# Engineering an Antibody Fv Against an Iron-Molybdenum Cofactor Biosynthesis Domain

The target is a dinitrogenase iron-molybdenum cofactor biosynthesis domain-containing protein from Methanomassiliicoccales.

Target sequence: MEADKPRMTLDGYYHWISVNGERYEMDVIIHRDGSVTERFEELSIPYKYGFHIPLSEAELDFLKQEKPKKVIIGCGYKGMMDLTLGAKEFMKSFDYVAKTTQDAIQIINEGKEQDFVAIMHVKC

Starting Fv, numbered sequentially along each chain: VH: EVQLQQSGVELVRAGSSVKMSCKASGYTFTLYQMNWVKQRPGQGLEWIGYNNPVNGPSTYNEKFKGKTTLTVDKSSNTAYMQLRSLTSEDSAVYFCARDNYRLSDGALDYWGQGTTLTVSS VL: DIQMTQIPSSLSASLGDRVSISCRASQDIYEDLNWYQQKPDGTIKLLIYFADKLHSGVPSRFSGSGSGTDYSLTISNLEQEDIATYFCQQFDKDTITFGGGTKLEIK

Predicted structure:
Amino acid sequence: MEADKPRMTLDGYYHWISVNGERYEMDVIIHRDGSVTERFEELSIPYKYGFHIPLSEAELDFLKQEKPKKVIIGCGYKGMMDLTLGAKEFMKSFDYVAKTTQDAIQIINEGKEQDFVAIMHVKC
Amino acid sequence: EVQLQQSGVELVRAGSSVKMSCKASGYTFTLYQMNWVKQRPGQGLEWIGYNNPVNGPSTYNEKFKGKTTLTVDKSSNTAYMQLRSLTSEDSAVYFCARDNYRLSDGALDYWGQGTTLTVSS
Amino acid sequence: DIQMTQIPSSLSASLGDRVSISCRASQDIYEDLNWYQQKPDGTIKLLIYFADKLHSGVPSRFSGSGSGTDYSLTISNLEQEDIATYFCQQFDKDTITFGGGTKLEIK
């Protein structure tokens, strides 16, 4: 029996996200195994425009190794994190959704798909 | 230690141009945006714009478009501001300030000491 | 553009006092508000970011609060070194706007 990933409970508000009661005040990756690490946002700084750091393809290579059934992208509580053109092209190989971070939290909490990776932007 | 060292006092004639510098040290220059701020004597702070030190397009407060050009030299960790067609209204102290996205977008966590510009007629 | 109204423009207080400075935005800025101190010699430093978070090295007698359109900076137990002009600053998507400043003097 493959170990079942525990059902996740997320909460959050502008500038933070909580994953199973543990609070993070920066952007995070929720890995396929349920572990949480900090987003490598600095890899997307070359794509920055104005005050906005998008999600670029430079951050996405780890998805080739994890091969999740679904990718959930929280684009910020105001929905302001864009995907670069290269990121959109990269993501054609994946079943993904890109929503506000509030909506992404709701999707994960509903639990209809447990085999996922999430990338969660916690600011604009 | 993060430091922003600005170039010295400028005394220039109306109608001319001036270029001032802001040399950064103590951090990875290309990870942080540099902002510029104007302060006329006895007055408040007025944001001019910023330059992204990696890929370079500047964004300007609309009031300063056409007046200013913001550039960087990544090899020397130095940001520059050029002001053109100077008038007495350009007499002010000009600050560079680092934007630290890890704190909050638009949080200017370290400031240069300021460059005083006096425009004579 | 978002307008920032800072009140009062000047303030006189005694050592040891508790003082508060108000900053109002013309629309909701979602706690994207920072506070700066400009000393009499002209040097500027960040005090508070994201409405209520204390920047590294800033004494705990400084605090920020607020939400929506209304924000304040509070200095408890006022000290001589707190003589300065204080500015609020908002961040919007593409722009930075400062309040008009509050000059703090000691009686």

All structures and binding effects described here are computed, and none is measured.

## The heavy chain and the target's Lys48–Phe51 loop

Step 1 combines heavy Gln33Glu and Tyr101Pro. The glutamine rests against target Lys48, while the tyrosine covers target Glu41, Ile45 and Ile53 and hydrogen-bonds through its backbone to Lys123. In predicted binding, the pair is a large setback from the starting sequence, which remains the working design. No reliable complex emerges. Proline removes both a broad ring and a backbone NH, a plausible cause, though the glutamate may contribute.

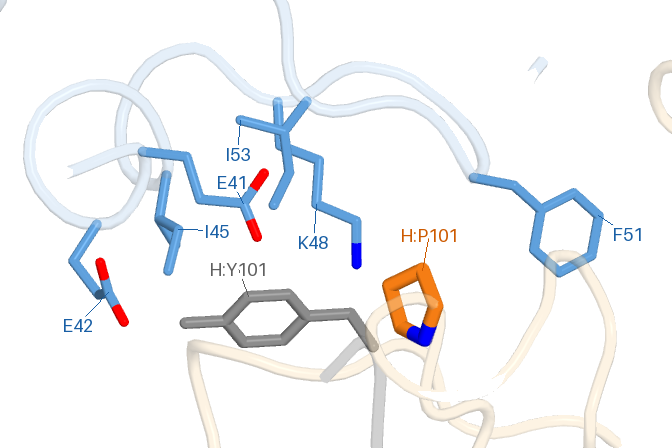
Heavy Tyr101Pro near target Glu41, Ile45 and Ile53, with the old side chain gray, the new one orange and target residues blue. Only one of the repeated predictions is pictured each time, with dashes for its possible hydrogen bonds; the text goes by what most predictions agree on, which may be fewer bonds.

Step 2 examines heavy Asp99Phe and Leu103His. The aspartate lies against target Phe51, and the leucine grazes target His15 and Lys123. The prediction is reduced binding. Heavy Phe99 still meets Phe51, but heavy His103 finds no stable partner and the binder shifts. Despite new polar contacts elsewhere, heavy Tyr101 loses target Glu41 and Lys123, and heavy Arg102 loses target Glu38, which may explain the decline.

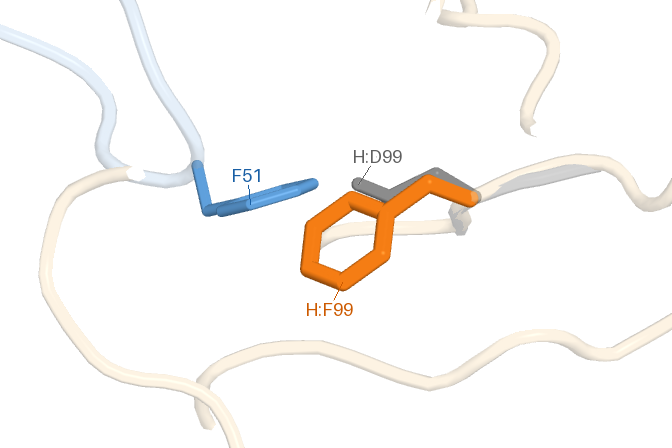
Heavy Asp99Phe beside target Phe51, with the old binder superimposed on the new pose.

Step 3 makes heavy Tyr50Arg and Arg102Thr. The tyrosine contacts target Gly50 and Phe51 and hydrogen-bonds to the Gly50 backbone; the original arginine forms a salt bridge with target Glu38. Bearing these mutations, the Fv is predicted to bind far less strongly. Its placement is uncertain, but a charge beside a nonpolar ring and a missing salt bridge could both be costly.

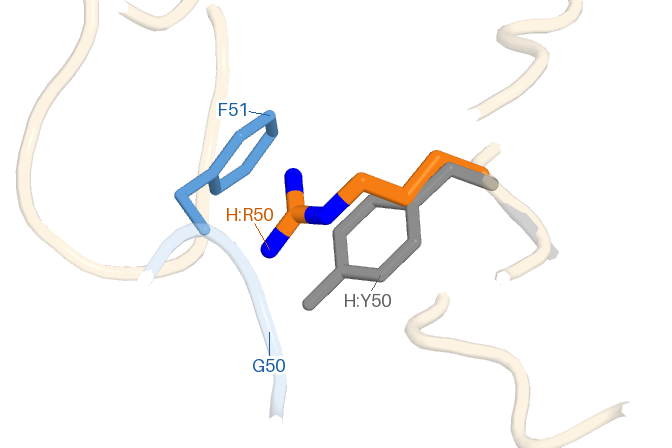
Heavy Tyr50Arg near target Gly50 and Phe51, with the variant superimposed on the earlier pose.

Step 4 pairs heavy Tyr50Leu, replacing the same tyrosine, with heavy Asn52Glu, replacing a hydrogen-bond partner of the target Lys48 backbone. Modelled binding afterward is about unchanged. Leucine keeps the contact with target Phe51, glutamate only brushes the loop, and heavy Gln33 gains hydrogen bonds to target Lys48 and the Gly50 backbone, perhaps offsetting those lost. Neither mutation is kept.

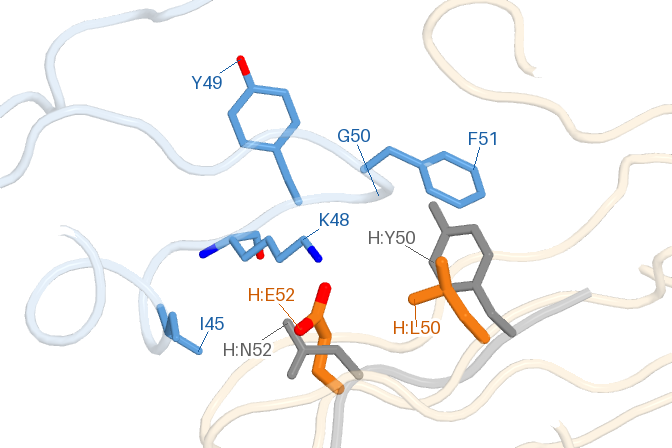
Heavy Tyr50Leu and Asn52Glu beside target Lys48, Tyr49, Gly50 and Phe51.

## The target's Tyr14 patch and Ile45 helix

Step 5 introduces light Tyr30Ile and Asp92Trp. The tyrosine leans on target Tyr14 and Lys78, whereas the aspartate scarcely reaches target Phe51. For this variant, predicted affinity falls sharply. No dependable pose is found, so the cause is open: isoleucine may replace a flat ring poorly, or tryptophan may be too bulky.

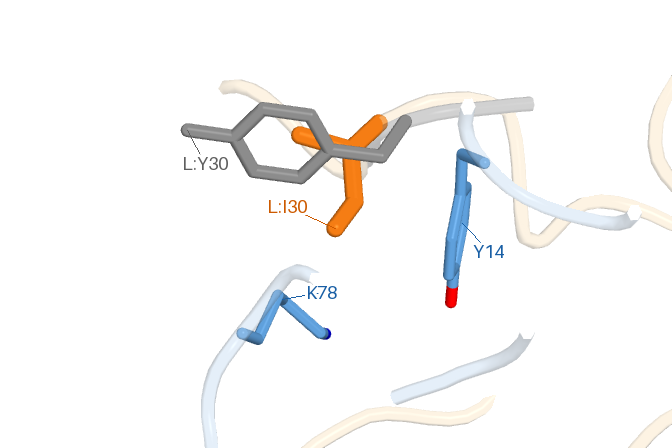
Light Tyr30Ile beside target Tyr14 and Lys78.

Step 6 tests heavy Leu31Ile and light Phe91Arg, whose original side chains touch target Ile45 and Phe51, respectively. The computed verdict is reduced binding. Both contacts survive and hydrogen bonds form elsewhere, but heavy Asp99 leaves Phe51 and light Asp32 loses its hydrogen bond to target Tyr14. As in step 3, arginine may be a poor neighbor for Phe51.

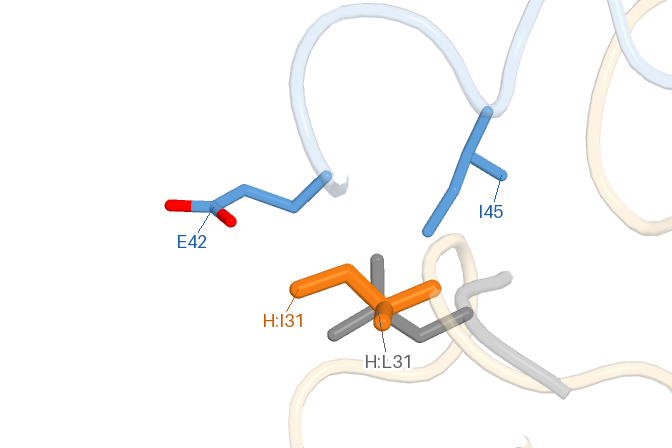
Heavy Leu31Ile beside target Glu42 and Ile45.

Step 7 shortens two side chains with heavy Gln33Asn and Val54Ala. The glutamine contacts target Lys48 and the valine target Pro46. In predicted binding, this is an improvement, and both mutations enter the working design. The smaller residues keep the same partners, so the contacts do not explain the gain.

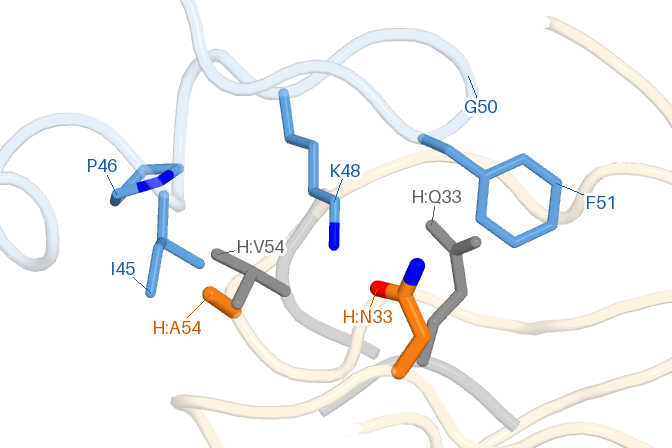
Heavy Gln33Asn and Val54Ala near target Pro46, Lys48 and Gly50.

Step 8 looks at heavy Leu31Phe and light Asp32Ile. The leucine sits on target Ile45; the aspartate touches and hydrogen-bonds to target Tyr14 and forms a salt bridge with Lys78. The prediction is much weaker binding. The new residues still meet Ile45 and Tyr14, but both polar interactions vanish and several heavy-chain contacts rearrange. Depriving Lys78 of its countercharge is a likely cost.

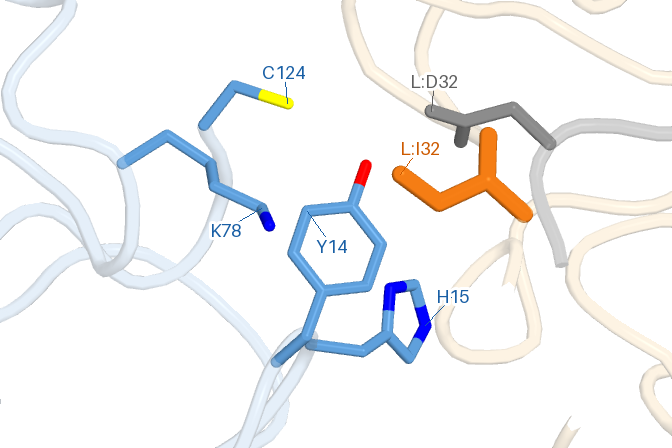
Light Asp32Ile among target Tyr14, His15, Lys78 and Cys124.

## Around target Phe51

Step 9 makes heavy Asn100Asp and Asp105Asn. Asn100 has no persistent target contact, and Asp105 skims target Phe51 and Cys124. With these mutations, the Fv is expected to bind much less strongly. Position 100 stays out of contact and position 105 adds only a faint touch on target His52, leaving the loss unexplained. An effect on the conformation of CDR-H3 is possible.

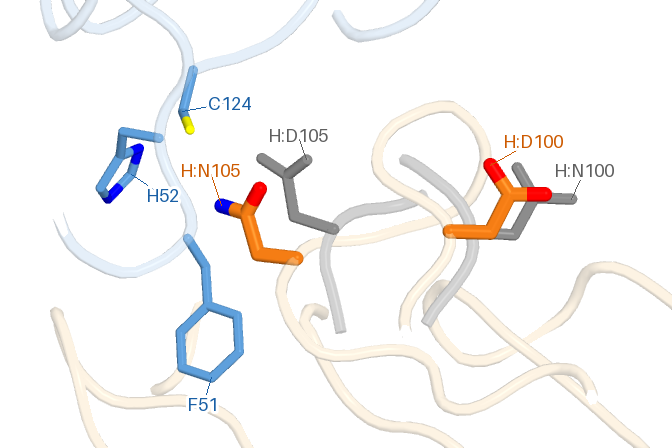
Heavy Asp105Asn and Asn100Asp, shown with target Phe51, His52 and Cys124.

Step 10 combines light Tyr30Phe and Phe91Ile. The first site faces target Tyr14 and Lys78, the second target Phe51. Predicted binding afterward is essentially the same, and the working design stands. Both replacements keep their partners, and heavy Asp105 settles against Phe51. The hydroxyl at light 30 and the ring at light 91 both appear dispensable.

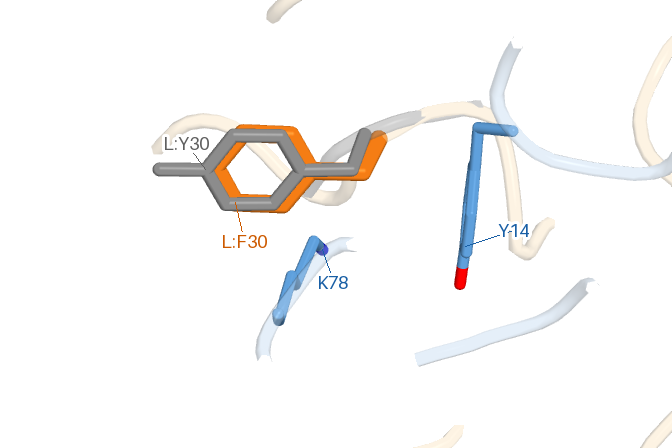
Light Tyr30Phe beside target Tyr14 and Lys78.

Step 11 introduces heavy Tyr50Met and Ala54Gln. The tyrosine covers target Gly50 and Phe51, bonding to the Gly50 backbone, and the alanine touches target Pro46. Computed affinity stays level, and the variant is set aside. Methionine preserves the packing, glutamine reaches target Ile45 as well as Pro46, and heavy Asn33 takes over the Gly50 hydrogen bond. A nonpolar residue at heavy 50 may suffice when a neighbor satisfies that backbone.

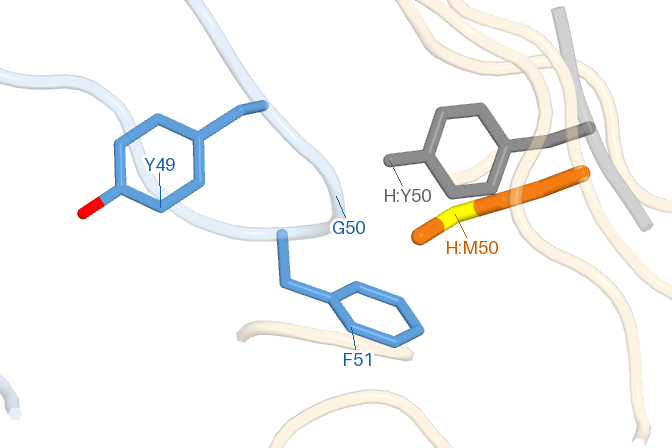
Heavy Tyr50Met beside target Tyr49, Gly50 and Phe51.

## The CDR3 loops and the target's His15 and Lys48 regions

Step 12 tests heavy Asp99Leu and light Phe50His. The aspartate now lies at the margin of target Lys48 and Phe51, and the phenylalanine rests on target Tyr14 and His15. The modelled verdict is reduced binding. This is despite leucine packing against Phe51 and histidine keeping both partners while adding a hydrogen bond to His15. Both hydrophobic replacements at heavy 99 accompany losses, suggesting that its negative charge matters.

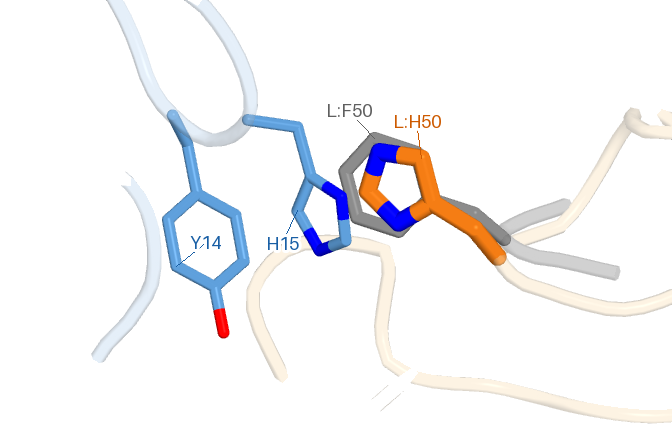
Light Phe50His beside target Tyr14 and His15.

Step 13 makes heavy Ser104Thr and Gly106Leu. The serine lightly touches target His15 and Lys123, and the glycine target Phe51. In predicted binding, the pair is neither a gain nor a loss, and it is not retained. Threonine hydrogen-bonds to His15, while leucine has no lasting partner. Other contacts form, but light Asp32 stops packing against target Tyr14, so the changes may cancel.

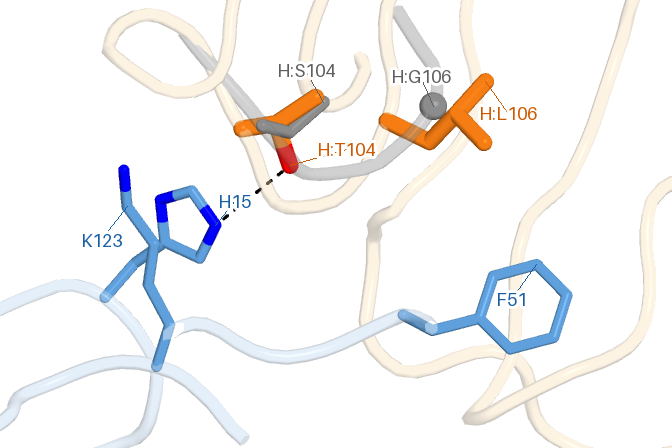
Heavy Ser104Thr and Gly106Leu, shown with target His15, Phe51 and Lys123.

Step 14 examines heavy Asp105Asn with light Ile96Leu. The aspartate grazes target Phe51 and Cys124, and the isoleucine sits against Phe51. The prediction is no appreciable change, so the working design stays. Asparagine hydrogen-bonds to target Tyr14, and leucine maintains the Phe51 contact. Because Asp105Asn is tolerated here, heavy Asn100Asp becomes the likelier cause of the loss in step 9.

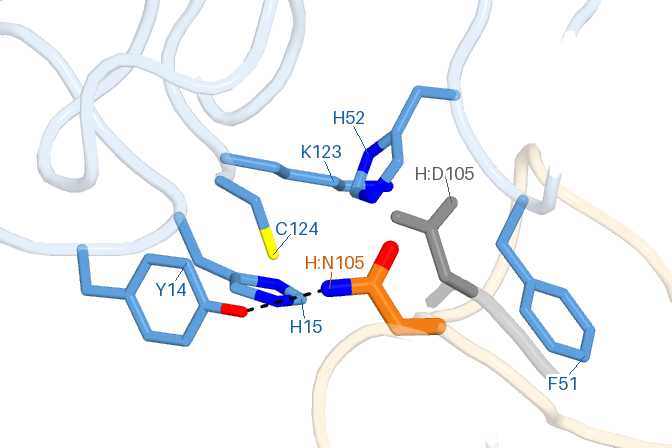
Heavy Asp105Asn among target Tyr14, Phe51, His52 and Cys124.

Step 15 pairs the reversion heavy Asn33Gln with light Phe91Ala. The asparagine contacts target Lys48 and the phenylalanine target Phe51. Bearing both mutations, the Fv is predicted to bind more strongly and becomes the working design. Glutamine keeps Lys48 and hydrogen-bonds to the target Gly50 backbone, while alanine still touches Phe51. Heavy Asp105 gains a hydrogen bond to target His52, and the backbones of light Lys93 and Phe51 form another. The smaller side chain may let the target loop sit closer, although neither mutation is tested alone.

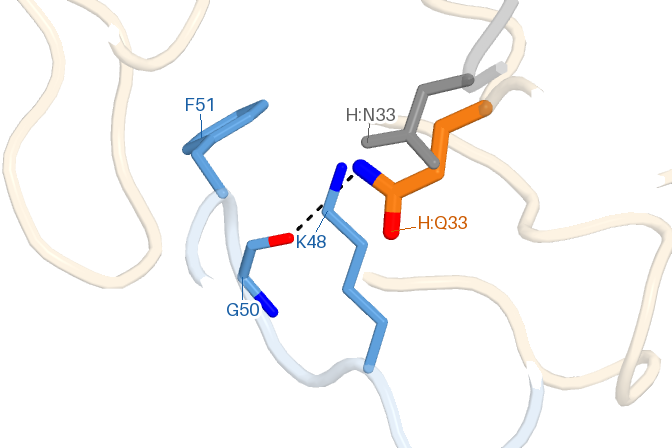
Heavy Asn33Gln beside target Lys48, Gly50 and Phe51.

Step 16 introduces light Tyr30Gln and Lys53Tyr. Tyr30 now spans target Tyr14, Lys78 and Cys124, and Lys53 lies near the like charge of target Arg23. Predicted binding afterward is reduced. The new tyrosine meets target His15, but glutamine holds only Lys78, through packing and a backbone hydrogen bond. Heavy Tyr101 and Leu103 also lose their backbone bonds to target Lys123. These losses probably outweigh any relief of charge repulsion.

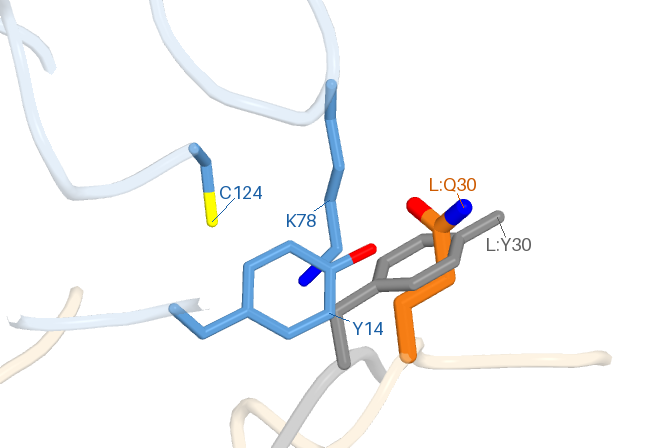
Light Tyr30Gln near target Tyr14, Lys78 and Cys124.

Step 17 combines heavy Asp99Glu and Asp105Asn. Both aspartates now touch target Phe51; the first forms a salt bridge with target Lys48, and the second hydrogen-bonds to target His52. For this variant, predicted affinity rises, and both mutations are kept. Those interactions persist, and Asn105 also packs against His52. Heavy Asn55 bonds to the Lys48 backbone, heavy Tyr101 bonds to target Glu42, and light Glu31 meets target Tyr13, although light Lys93 loses its backbone bond. Since Asp105Asn brings no evident gain earlier, the longer reach of glutamate may be responsible, but the background has changed and the credit remains uncertain.

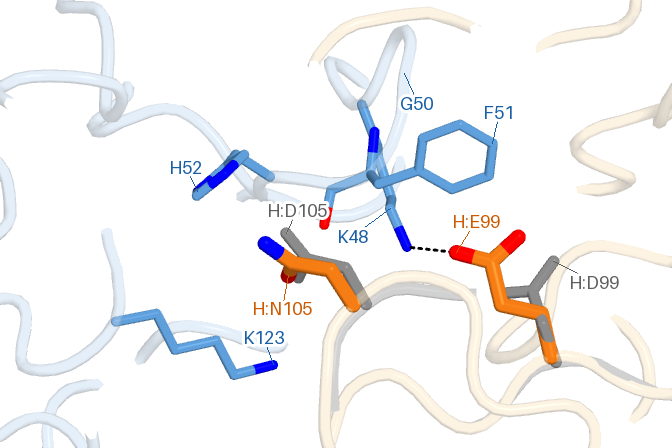
Heavy Asp105Asn and Asp99Glu near target Lys48, Phe51 and His52.

## The interface as a whole

The design from step 17 is the best overall and is predicted to bind far better than the start, with a confidently modelled interface. It carries heavy Val54Ala, Asp99Glu and Asp105Asn and light Phe91Ala; heavy 33 is glutamine again.

Final design: VH: EVQLQQSGVELVRAGSSVKMSCKASGYTFTLYQMNWVKQRPGQGLEWIGYNNPANGPSTYNEKFKGKTTLTVDKSSNTAYMQLRSLTSEDSAVYFCARENYRLSNGALDYWGQGTTLTVSS VL: DIQMTQIPSSLSASLGDRVSISCRASQDIYEDLNWYQQKPDGTIKLLIYFADKLHSGVPSRFSGSGSGTDYSLTISNLEQEDIATYFCQQADKDTITFGGGTKLEIK

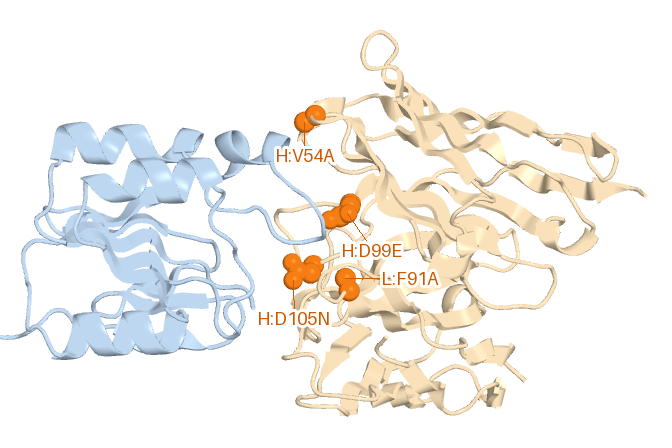
The final complex, with the target pale blue, the binder pale orange and side chains that differ from the start as orange spheres.

Because every step changes two residues, preferences at single positions are inferences. The predictions favor a largely nonpolar enclosure for target Phe51, built from heavy Trp47 and Tyr50 and light Ala91 and Ile96. A small residue fares best at light 91, and leucine or methionine is tolerated at heavy 50. Around this enclosure they favor polar partners: an acid at heavy 99 for target Lys48, and neutral amides at heavy 33, 52 and 55 for the target backbone and at heavy 105 for target His52.

On one flank, the favored design sets heavy Leu31, Ala54 and Tyr101 against the target helix and pairs heavy Arg102 with target Glu38. On the other, the predictions favor aromatic rings at light 30 and 50 and aspartate at light 32, facing the region of target Tyr14, His15 and Lys78.

The predictions disfavor arginine at heavy 50 or light 91, hydrophobic replacements for the acids at heavy 99 and light 32, and loss of the ring at light 30 or heavy 101. They also argue against aspartate at heavy 100, even though that position makes no lasting contact with the target.